# Minibinder substitutions against a Clostridium sigma-70 region 4 protein

The target was an RNA polymerase sigma-70 region 4 domain-containing protein from Clostridium.

Target sequence: MEQKDMRRLTKEKLSNIKVMSAKLNQYKRNLEAAHKLDQDQDHIKELELKILEYETELINIKNALESLEDREKEVIILTLVQKLSLASVINKANISSATVYRIKNKAIDAIGEILYEN

Starting binder sequence: SPKTFSELVRELLSGSLPPEDFVRDMKRLMGPGGDEIMVRLFRILAEMARGGADAIDRVIEAVRIYAGQAPAVARELSEIERQLRRARAAV

Folding the sequences together gives this model.
Amino acid sequence: MEQKDMRRLTKEKLSNIKVMSAKLNQYKRNLEAAHKLDQDQDHIKELELKILEYETELINIKNALESLEDREKEVIILTLVQKLSLASVINKANISSATVYRIKNKAIDAIGEILYEN
Amino acid sequence: SPKTFSELVRELLSGSLPPEDFVRDMKRLMGPGGDEIMVRLFRILAEMARGGADAIDRVIEAVRIYAGQAPAVARELSEIERQLRRARAAV
């Protein structure tokens, strides 16, 4: 996989964490409802597979984030997970804009290696 | 673009992805320490393959391949294989 593609996929995955968590919770509620309504077994198995996929993805992201230095993790959470403005990140982390971009890019590469390298 | 769980599962069950390639590609998605997740996946696959002789055979092969790589869960995988072989005999 090319470095540019890995960086793009990594950013997309990190930016989508909250959406993924919400979808996982919805799939779990759908599975509970499917059991109560005695719904079709094929539908139940598809829900179970979706839940497993989202749980696995979120666990892998969590583990990759925990491998980062504290400042790198902070910058990734503020910029990509919480999606704060650059000005807010600069103020909250007490670093320059140049430092934010440098740390962010380094952290994205480290996470991407963990998520996508064999 | 990387394939999803659903894409790999569908390709294994349909025969467009060989069992050894399924195990390799799914292990990439699981990351380190994915033995418990793989066991959960194989239980789901055992149910999804019911009634299809070729699909059951492909899942059995994938289970055997993974069991050779994952001694910590070999007992659980052996139980799943026995379930699959009973389902196969009923087809």
């Amino acid at each position: 996989m090319e470095q540019k593609d890995m960086r793009r996929l990594t950013k997309e995955k990190l930016s989508n964490i909250k959406v993924m968590s919400a979808k996982l919770n919805q799939y779990k509620r759908n599975l509970e409802a499917a059991h109560k309504l005695d719904q079709d077994q094929d539908h139940i198995k598809e829900l179970e597979l979706k839940i497993l996929e989202y749980e696995t993805e979120l666990i892998n992201i969590k583990n990759a984030l925990e491998s980062l230095e504290d400042r790198e993790k902070e910058v990734i959470i503020l910029t990509l997970v919480q999606k704060l403005s650059l000005a807010s990140v600069i103020n909250k982390a007490n670093i320059s804009s140049a430092t934010v971009y440098r740390i962010k890019n380094k952290a994205i590469d480290a996470i991407g290696e963990i998520l996508y390298e064999n | 673009s990387p394939k999803t769980f659903s894409e790999l599962v569908r390709e294994l069950l349909s025969g467009s992805l060989p069992p050894e390639d399924f195990v390799r590609d799914m292990k990439r998605l699981m990351g380190p320490g994915g033995d418990e997740i793989m066991v959960r996946l194989f239980r789901i696959l055992a149910e999804m393959a019911r009634g299809g002789a070729d699909a059951i055979d492909r899942v059995i092969e994938a289970v055997r391949i993974y069991a050779g790589q994952a001694p910590a869960v070999a007992r659980e995988l052996s139980e799943i294989e026995r379930q699959l072989r009973r389902a196969r005999a009923a087809v």

All structures and binding effects described here were computed, and experiments would be needed to confirm them.

## p.Thr4Ser

The first mutant removed a methyl group from Thr4, a binder loop residue that only grazed target Glu53. Computed binding stayed about level, and the starting design remained the current lead. Serine made the same marginal contact, suggesting that the methyl contributed little.

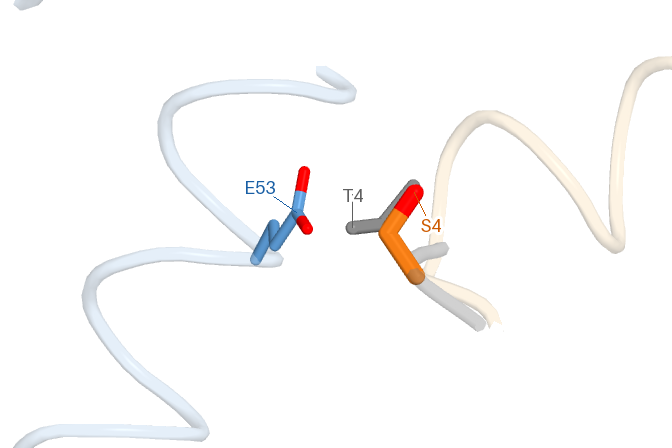
The p.Thr4Ser substitution beside target Glu53, with the old side chain in gray, the new one in orange and the target in blue. These views use one predicted model apiece and draw its polar contacts as dashes; a bond that most other predictions lack is treated as absent in the text.

## p.Phe5Glu and p.Arg28Tyr

Phe5, in binder helix 1, lay against target Leu52, Glu53 and Thr56 and made a backbone hydrogen bond to Glu53. Arg28, in helix 2, hydrogen-bonded to target Asn118. The double mutant was predicted to bind more weakly.

Glu5 brought a negative charge close to target Glu53 and gave up Leu52 and Thr56, while binder Arg40 and Leu41 also lost Leu52. Tyr28 touched target Asn118 and bonded to the Tyr116 backbone. Repulsion and lost packing probably outweighed that bond.

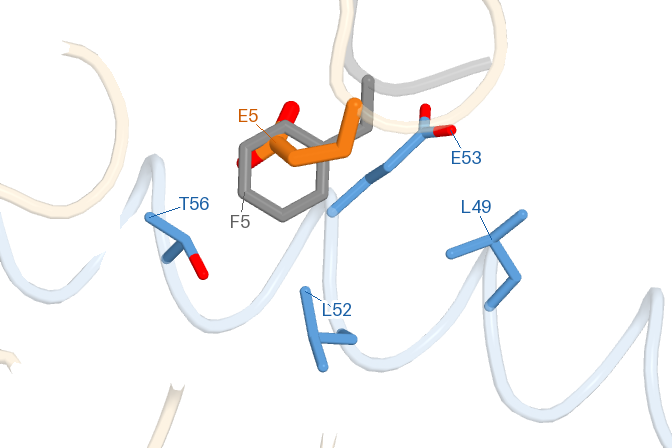
The p.Phe5Glu site with target Leu49, Leu52, Glu53 and Thr56.

## p.Pro2Trp

Pro2, in the binder's opening loop, rested on target Tyr116. With tryptophan there, computed binding went down. Trp2 kept that contact and also reached target Met1, so the contacts did not explain the decline.

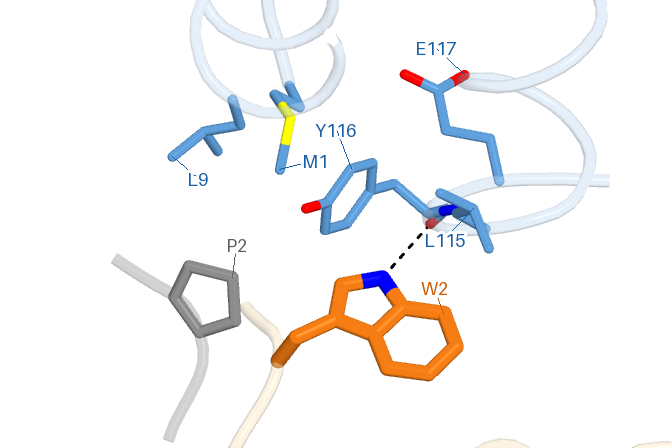
The p.Pro2Trp site among target Met1, Leu9, Leu115, Tyr116 and Glu117.

## p.Gly31Asp and p.Leu41Ala

Binder loop residue Gly31 brushed target Asn60, and Leu41 in helix 3 packed against target Leu52. Together, the substitutions were expected to hurt. Asp31 gained no firm contact, and Ala41 scarcely reached Leu52. Reduced hydrophobic packing was a plausible cause, although neither change was tested alone.

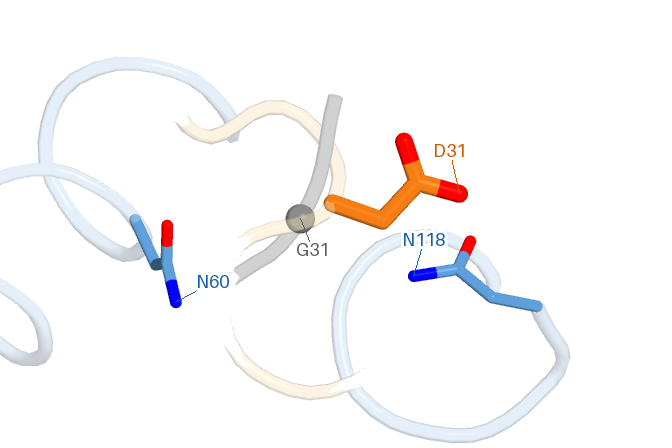
The p.Gly31Asp site near target Asn60 and Asn118.

## p.Ile37Arg and p.Arg43Glu

Both positions lay in binder helix 3, where Ile37 contacted target Leu52 and Thr56 and Arg43 had no consistent target partner. Computed binding went down sharply. The mutant could not be placed reliably on the target, leaving no contacts to show whether one charge change or the combination was responsible.

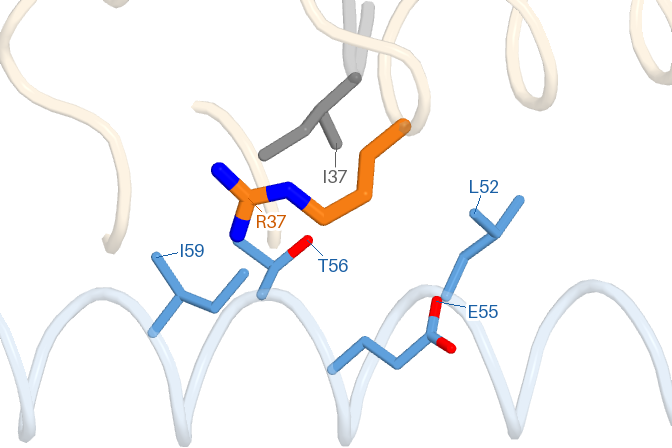
The p.Ile37Arg site with target Leu52, Glu55, Thr56 and Ile59.

## p.Arg28Ala

This substitution cut back the binder arginine that lay against target Asn118 and hydrogen-bonded to it. The mutant was predicted to bind about as well as the current lead and was not kept. Ala28 had no lasting target contact, while binder Ser6 gained a hydrogen bond to target Glu46. Either the Asn118 contact mattered little or the new bond offset its loss.

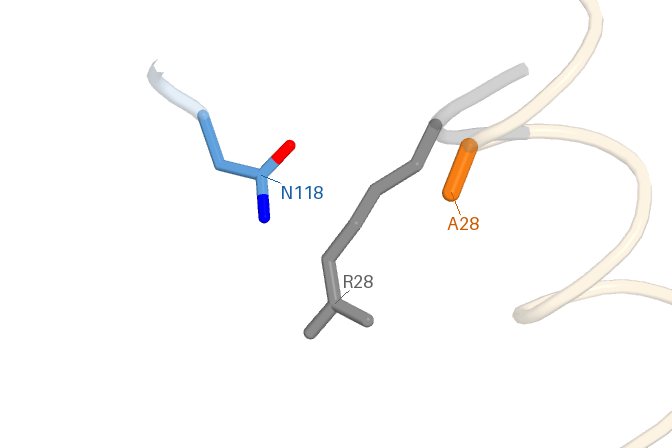
The p.Arg28Ala site beside target Asn118.

## p.Thr4Ser and p.Ala53Pro

Binder Thr4 skimmed target Glu53, whereas binder Ala53, in helix 4, made no regular contact with the target. The pair was expected to hurt considerably. Neither position changed its contacts. Since p.Thr4Ser alone had been neutral, the likely cause was proline, which lacks a backbone amide hydrogen and may have disrupted the helix.

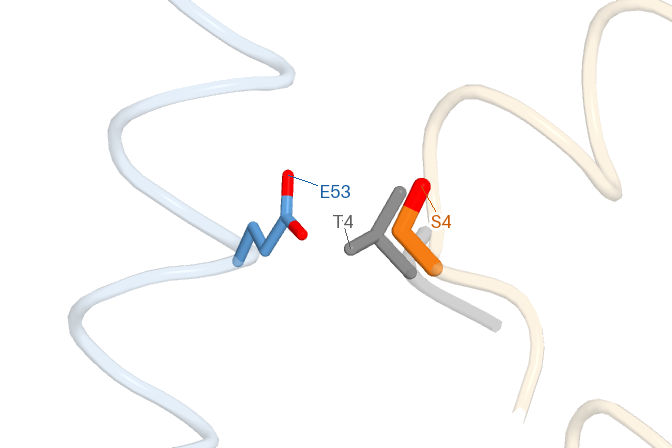
The p.Thr4Ser site in this mutant, with target Glu53.

## p.Thr4Ser and p.Ser6Thr

Ser6, in binder helix 1, lightly touched target Leu49, Lys50 and Glu53, the last of which Thr4 also grazed. Swapping serine and threonine at these positions left computed binding essentially unchanged, and the current lead stood. Both new residues remained on the fringe of the interface, consistent with their similar chemistry.

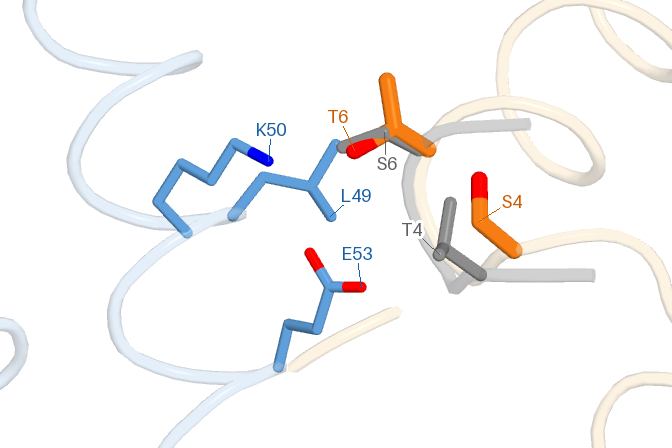
The p.Ser6Thr and p.Thr4Ser sites with target Leu49, Lys50 and Glu53.

## p.Phe5Asn and p.Arg28Ser

Smaller polar residues replaced binder Phe5, which covered target Leu52, Glu53 and Thr56, and Arg28, which bonded to target Asn118. Computed binding went down. Asn5 retained only Glu53 and Ser28 hardly reached Asn118, although binder Met30 gained contact with target Thr56. Given the tolerance for alanine at position 28, the lost packing at position 5 was the likelier cause.

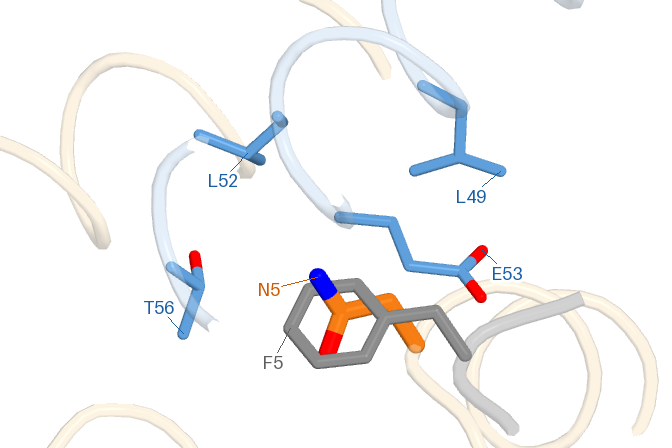
The p.Phe5Asn site facing target Leu49, Leu52, Glu53 and Thr56.

## p.Phe5Asp and p.Arg28Ala

This mutant removed the binder ring lying over target Leu52, Glu53 and Thr56, along with the arginine beside target Asn118. It was predicted to bind far more weakly, and no dependable bound arrangement emerged. The neutral result for p.Arg28Ala alone pointed to Asp5, whose short, acidic side chain would cover Leu52 poorly and could repel Glu53.

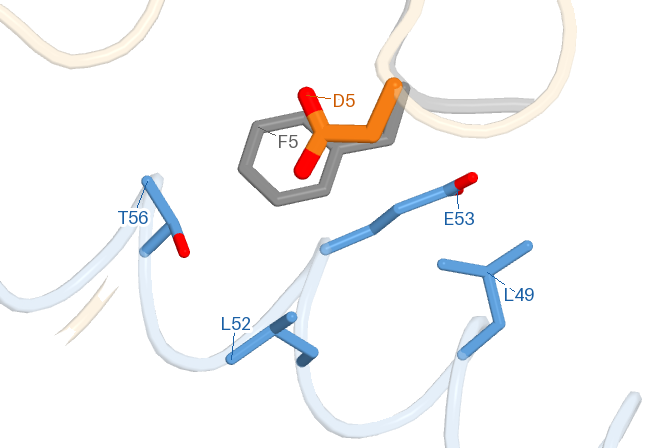
The p.Phe5Asp site with target Leu49, Leu52, Glu53 and Thr56.

## p.Gly31Thr

Threonine added a side chain at binder Gly31, which had only glancing contact with target Asn60. The mutant was predicted to bind more tightly and became the current lead, so Thr31 was carried forward.

Thr31 settled against target Asn60, made a backbone hydrogen bond to it and formed further hydrogen bonds to Asn60 and Asn63. Its hydroxyl suited these amides, and replacing a flexible glycine may also have steadied the loop.

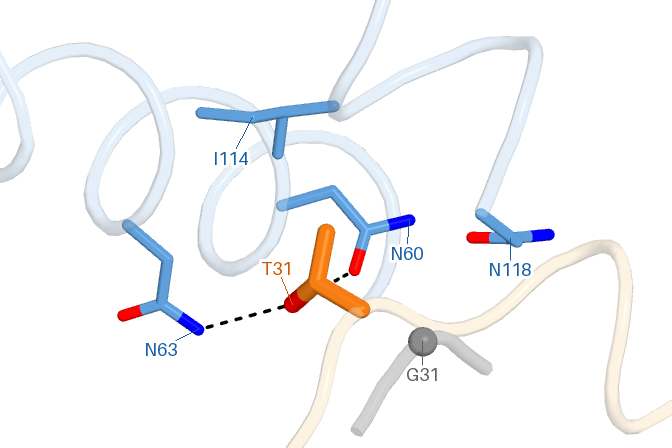
The p.Gly31Thr site among target Asn60, Asn63, Ile114 and Asn118.

## p.Ser6Ile and p.Ile37Tyr

Larger residues replaced binder Ser6, at the edge of target Leu49, Lys50 and Glu53, and Ile37, which rested on target Leu52 and Thr56. The combination was expected to hurt.

Ile6 packed against Leu49 and Lys50, Tyr37 extended its reach to target Glu55 and Ile59, and binder Pro32 met target Asn60 and Asn63. However, binder Phe5 lost Thr56, and Thr31 lost packing and a hydrogen bond with Asn60. The added bulk may have displaced useful contacts.

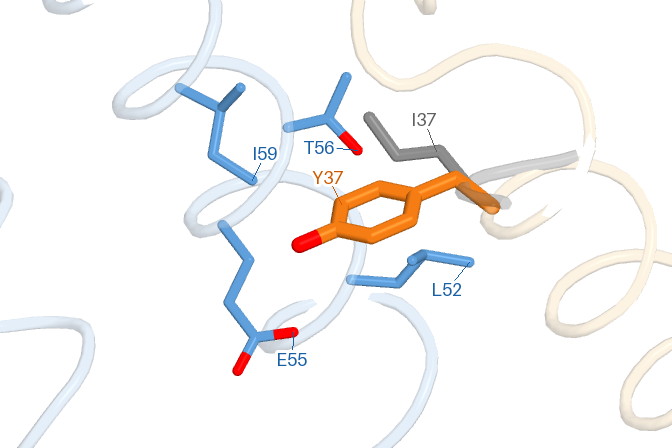
The p.Ile37Tyr site with target Leu52, Glu55, Thr56 and Ile59.

## p.Thr4His and p.Met30Ser

Two binder loop residues changed: Thr4, which brushed target Glu53, and Met30, which leaned on target Thr56. Computed binding went down. His4 stayed peripheral and Ser30 only skimmed Thr56 and Asn60. Binder Pro2 and Phe5 gained packing, but Thr31 lost hydrogen bonds to target Asn60 and Asn63, and Ile37 lost target Leu52. Met30 may have supported this region, though its role was not isolated.

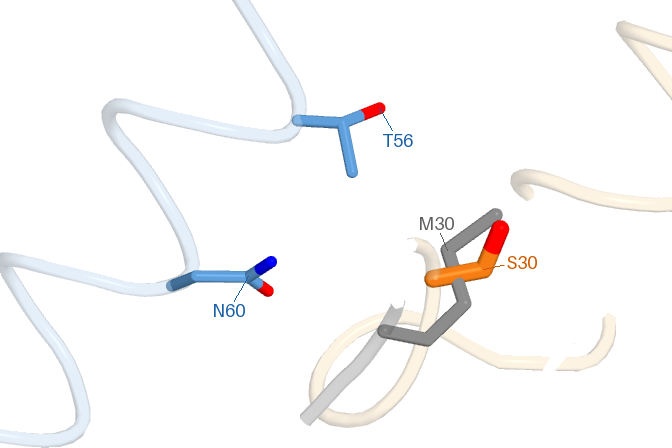
The p.Met30Ser site near target Thr56 and Asn60.

## p.Ile37Arg

Arginine replaced binder Ile37, over target Leu52 and Thr56, this time as a single substitution. It was expected neither to help nor to hurt and was not retained.

Arg37 lay along target Leu52 and Ile59 and hydrogen-bonded to Thr56, as a long aliphatic stem with a polar tip can. Binder Phe5 traded Thr56 for target Leu49, and binder Arg28 and Met30 gained contacts, while Thr31 lost its hydrogen bonds to target Asn60. Gains and losses apparently balanced.

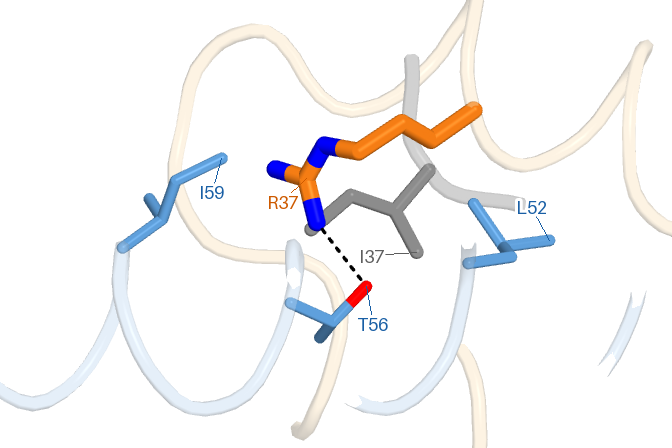
The p.Ile37Arg site with target Leu52, Thr56 and Ile59.

## p.Phe5Met

Flexible methionine replaced the binder's Phe5 ring against target Leu52, Glu53 and Thr56. The mutant was predicted to bind much more weakly. Its position on the target was too uncertain for contacts to explain why, but hydrophobic character alone seemed insufficient in this background.

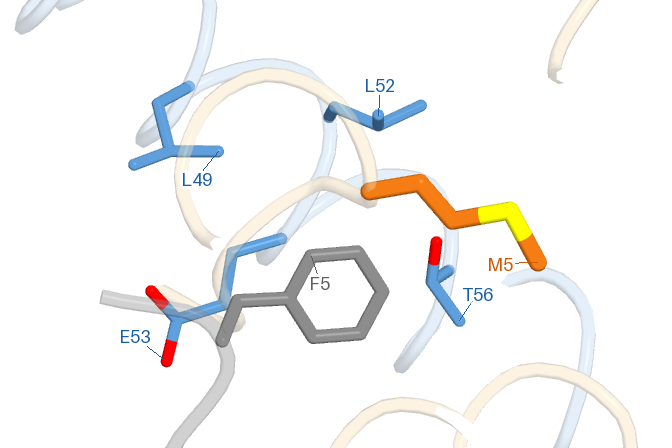
The p.Phe5Met mutant laid onto the current lead's pose, with target Leu49, Leu52, Glu53 and Thr56.

## p.Phe5Thr and p.Thr31Asn

Binder Phe5 spanned target Leu52, Glu53 and Thr56, while Thr31 hydrogen-bonded to target Asn60 and Asn63. With both replaced, computed binding went down. Thr5 touched only Glu53, and Asn31 kept only the backbone bond to Asn60. Either loss could have mattered, and gains elsewhere, including a salt bridge from binder Arg10 to target Glu46, evidently did not compensate.

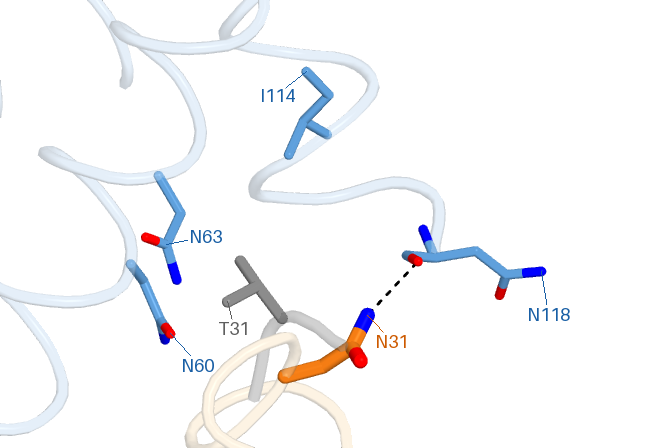
The p.Thr31Asn site among target Asn60, Asn63, Ile114 and Asn118.

## p.Arg40Glu and p.Ala87Met

Arg40, in binder helix 3, lay against target Leu52 and formed a salt bridge with Glu55. Ala87, in helix 5, had no stable target contact. The mutant was predicted to bind more weakly. Glu40 kept Leu52 but lost the bridge, Met87 stayed out of the interface, and binder Met48 gained target Leu49. Charge reversal was the more likely cause, without being tested separately.

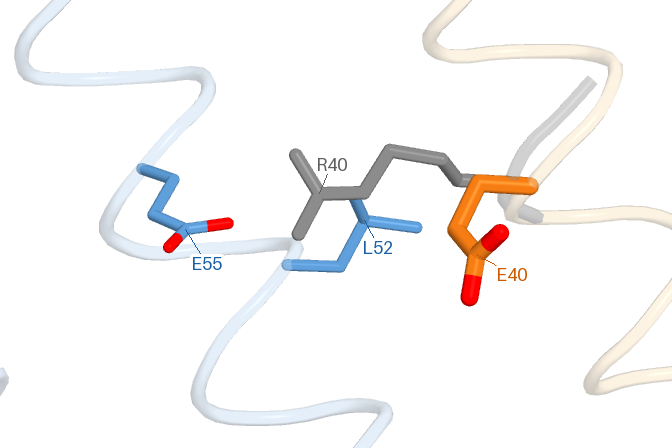
The p.Arg40Glu site beside target Leu52 and Glu55.

## p.Met30Tyr and p.Arg40Thr

Binder Met30 rested on target Thr56, and Arg40 engaged target Leu52 and Glu55. These substitutions were expected to hurt greatly, and the modelled complex was unreliable. Threonine could not supply the salt bridge and tyrosine may have crowded the loop, but no contacts were available to support either explanation.

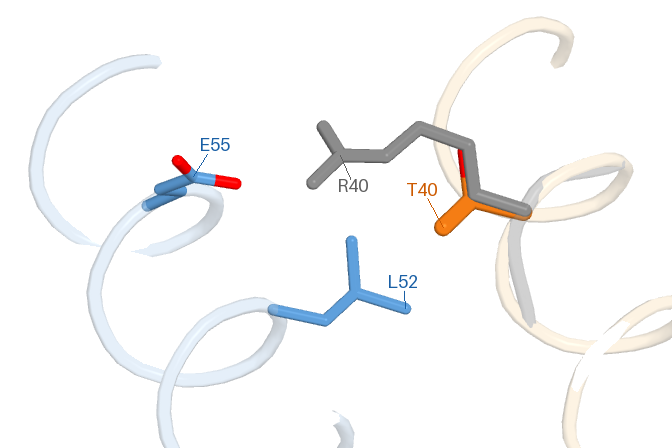
The p.Arg40Thr site, with the mutant laid onto the current lead's pose beside target Leu52 and Glu55.

## p.Phe5Met and p.Ile37Arg

Binder Phe5 and Ile37 both touched target Leu52 and Thr56 from different helices, and Phe5 also met Glu53. Computed binding went up, and this mutant became the current lead.

Met5 covered target Leu49, Leu52, Glu53 and Thr56, while Arg37 ran along Leu52 and Ile59 and hydrogen-bonded to Thr56. Binder Pro2 gained target Tyr116, binder Ile44 gained Leu49, and binder Ser6 made a backbone hydrogen bond to Glu53. Thr31 lost its hydrogen bonds to target Asn60 and Asn63.

Separately, p.Phe5Met had been expected to hurt badly and p.Ile37Arg to be neutral. The benefit therefore belonged to the pair, perhaps because the two flexible side chains allowed a different fit around their shared patch.

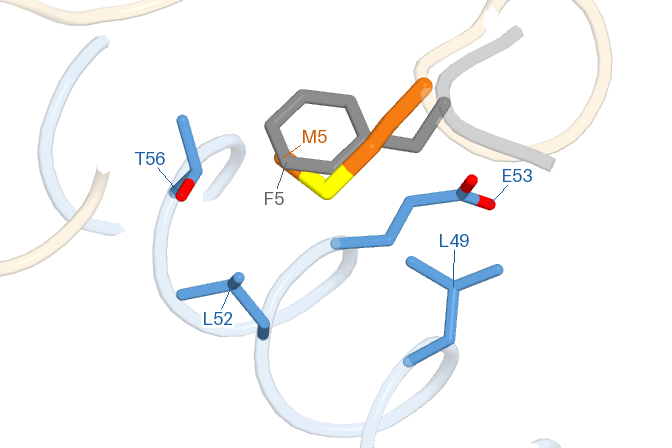
The p.Phe5Met site in the double mutant, with target Leu49, Leu52, Glu53 and Thr56.

## The design with p.Phe5Met, p.Gly31Thr and p.Ile37Arg

The best design overall carried these three substitutions. It was predicted to bind far more tightly than the start, with a confidently modelled interface.

Final binder sequence: SPKTMSELVRELLSGSLPPEDFVRDMKRLMTPGGDERMVRLFRILAEMARGGADAIDRVIEAVRIYAGQAPAVARELSEIERQLRRARAAV

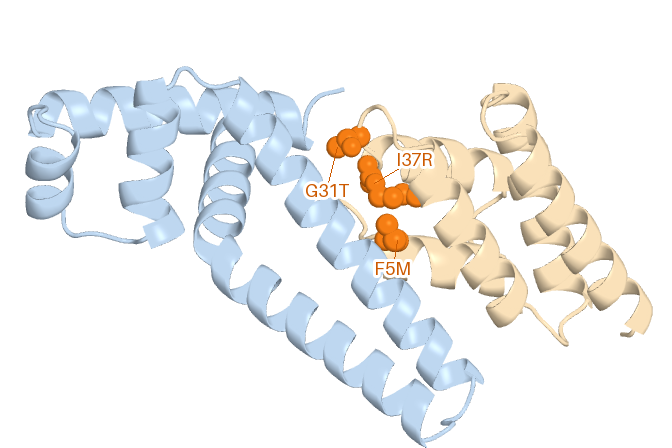
The whole final complex, with the target in pale blue, the binder in pale orange and the side chains that differ from the start as orange spheres.

## What the predictions favored

The predictions favored hydrophobic coverage of the target's helical face around Leu49, Leu52, Thr56 and Ile59. Binder Met5, Val9, Ile44 and Met48 covered Leu49, while Met5, Arg37, Arg40 and Leu41 surrounded Leu52. Toward the edges, binder Pro2 met target Leu9 and Tyr116, binder Ser6 bonded to target Glu53, and binder Leu29 made a backbone bond to target Asn60.

On the binder, position 5 did best with a large nonpolar side chain: phenylalanine, or methionine when paired with Arg37. Position 37 accepted isoleucine or arginine alongside Phe5, and position 40 favored a positive charge opposite target Glu55. Threonine improved on glycine at position 31, although its hydrogen bonds did not persist in the final model. Serine at position 4, threonine at 6 and alanine at 28 were tolerated.

The predictions argued against acidic or small polar residues at binder position 5, tryptophan at 2 and proline at 53 in helix 4. Less directly, since the evidence came from double mutants, they argued against replacing Met30 or Arg40, shortening Leu41, or combining Arg37 with Glu43 or Tyr37 with Ile6. Added contacts did not reliably raise computed binding, and positions 5 and 37 were best judged together.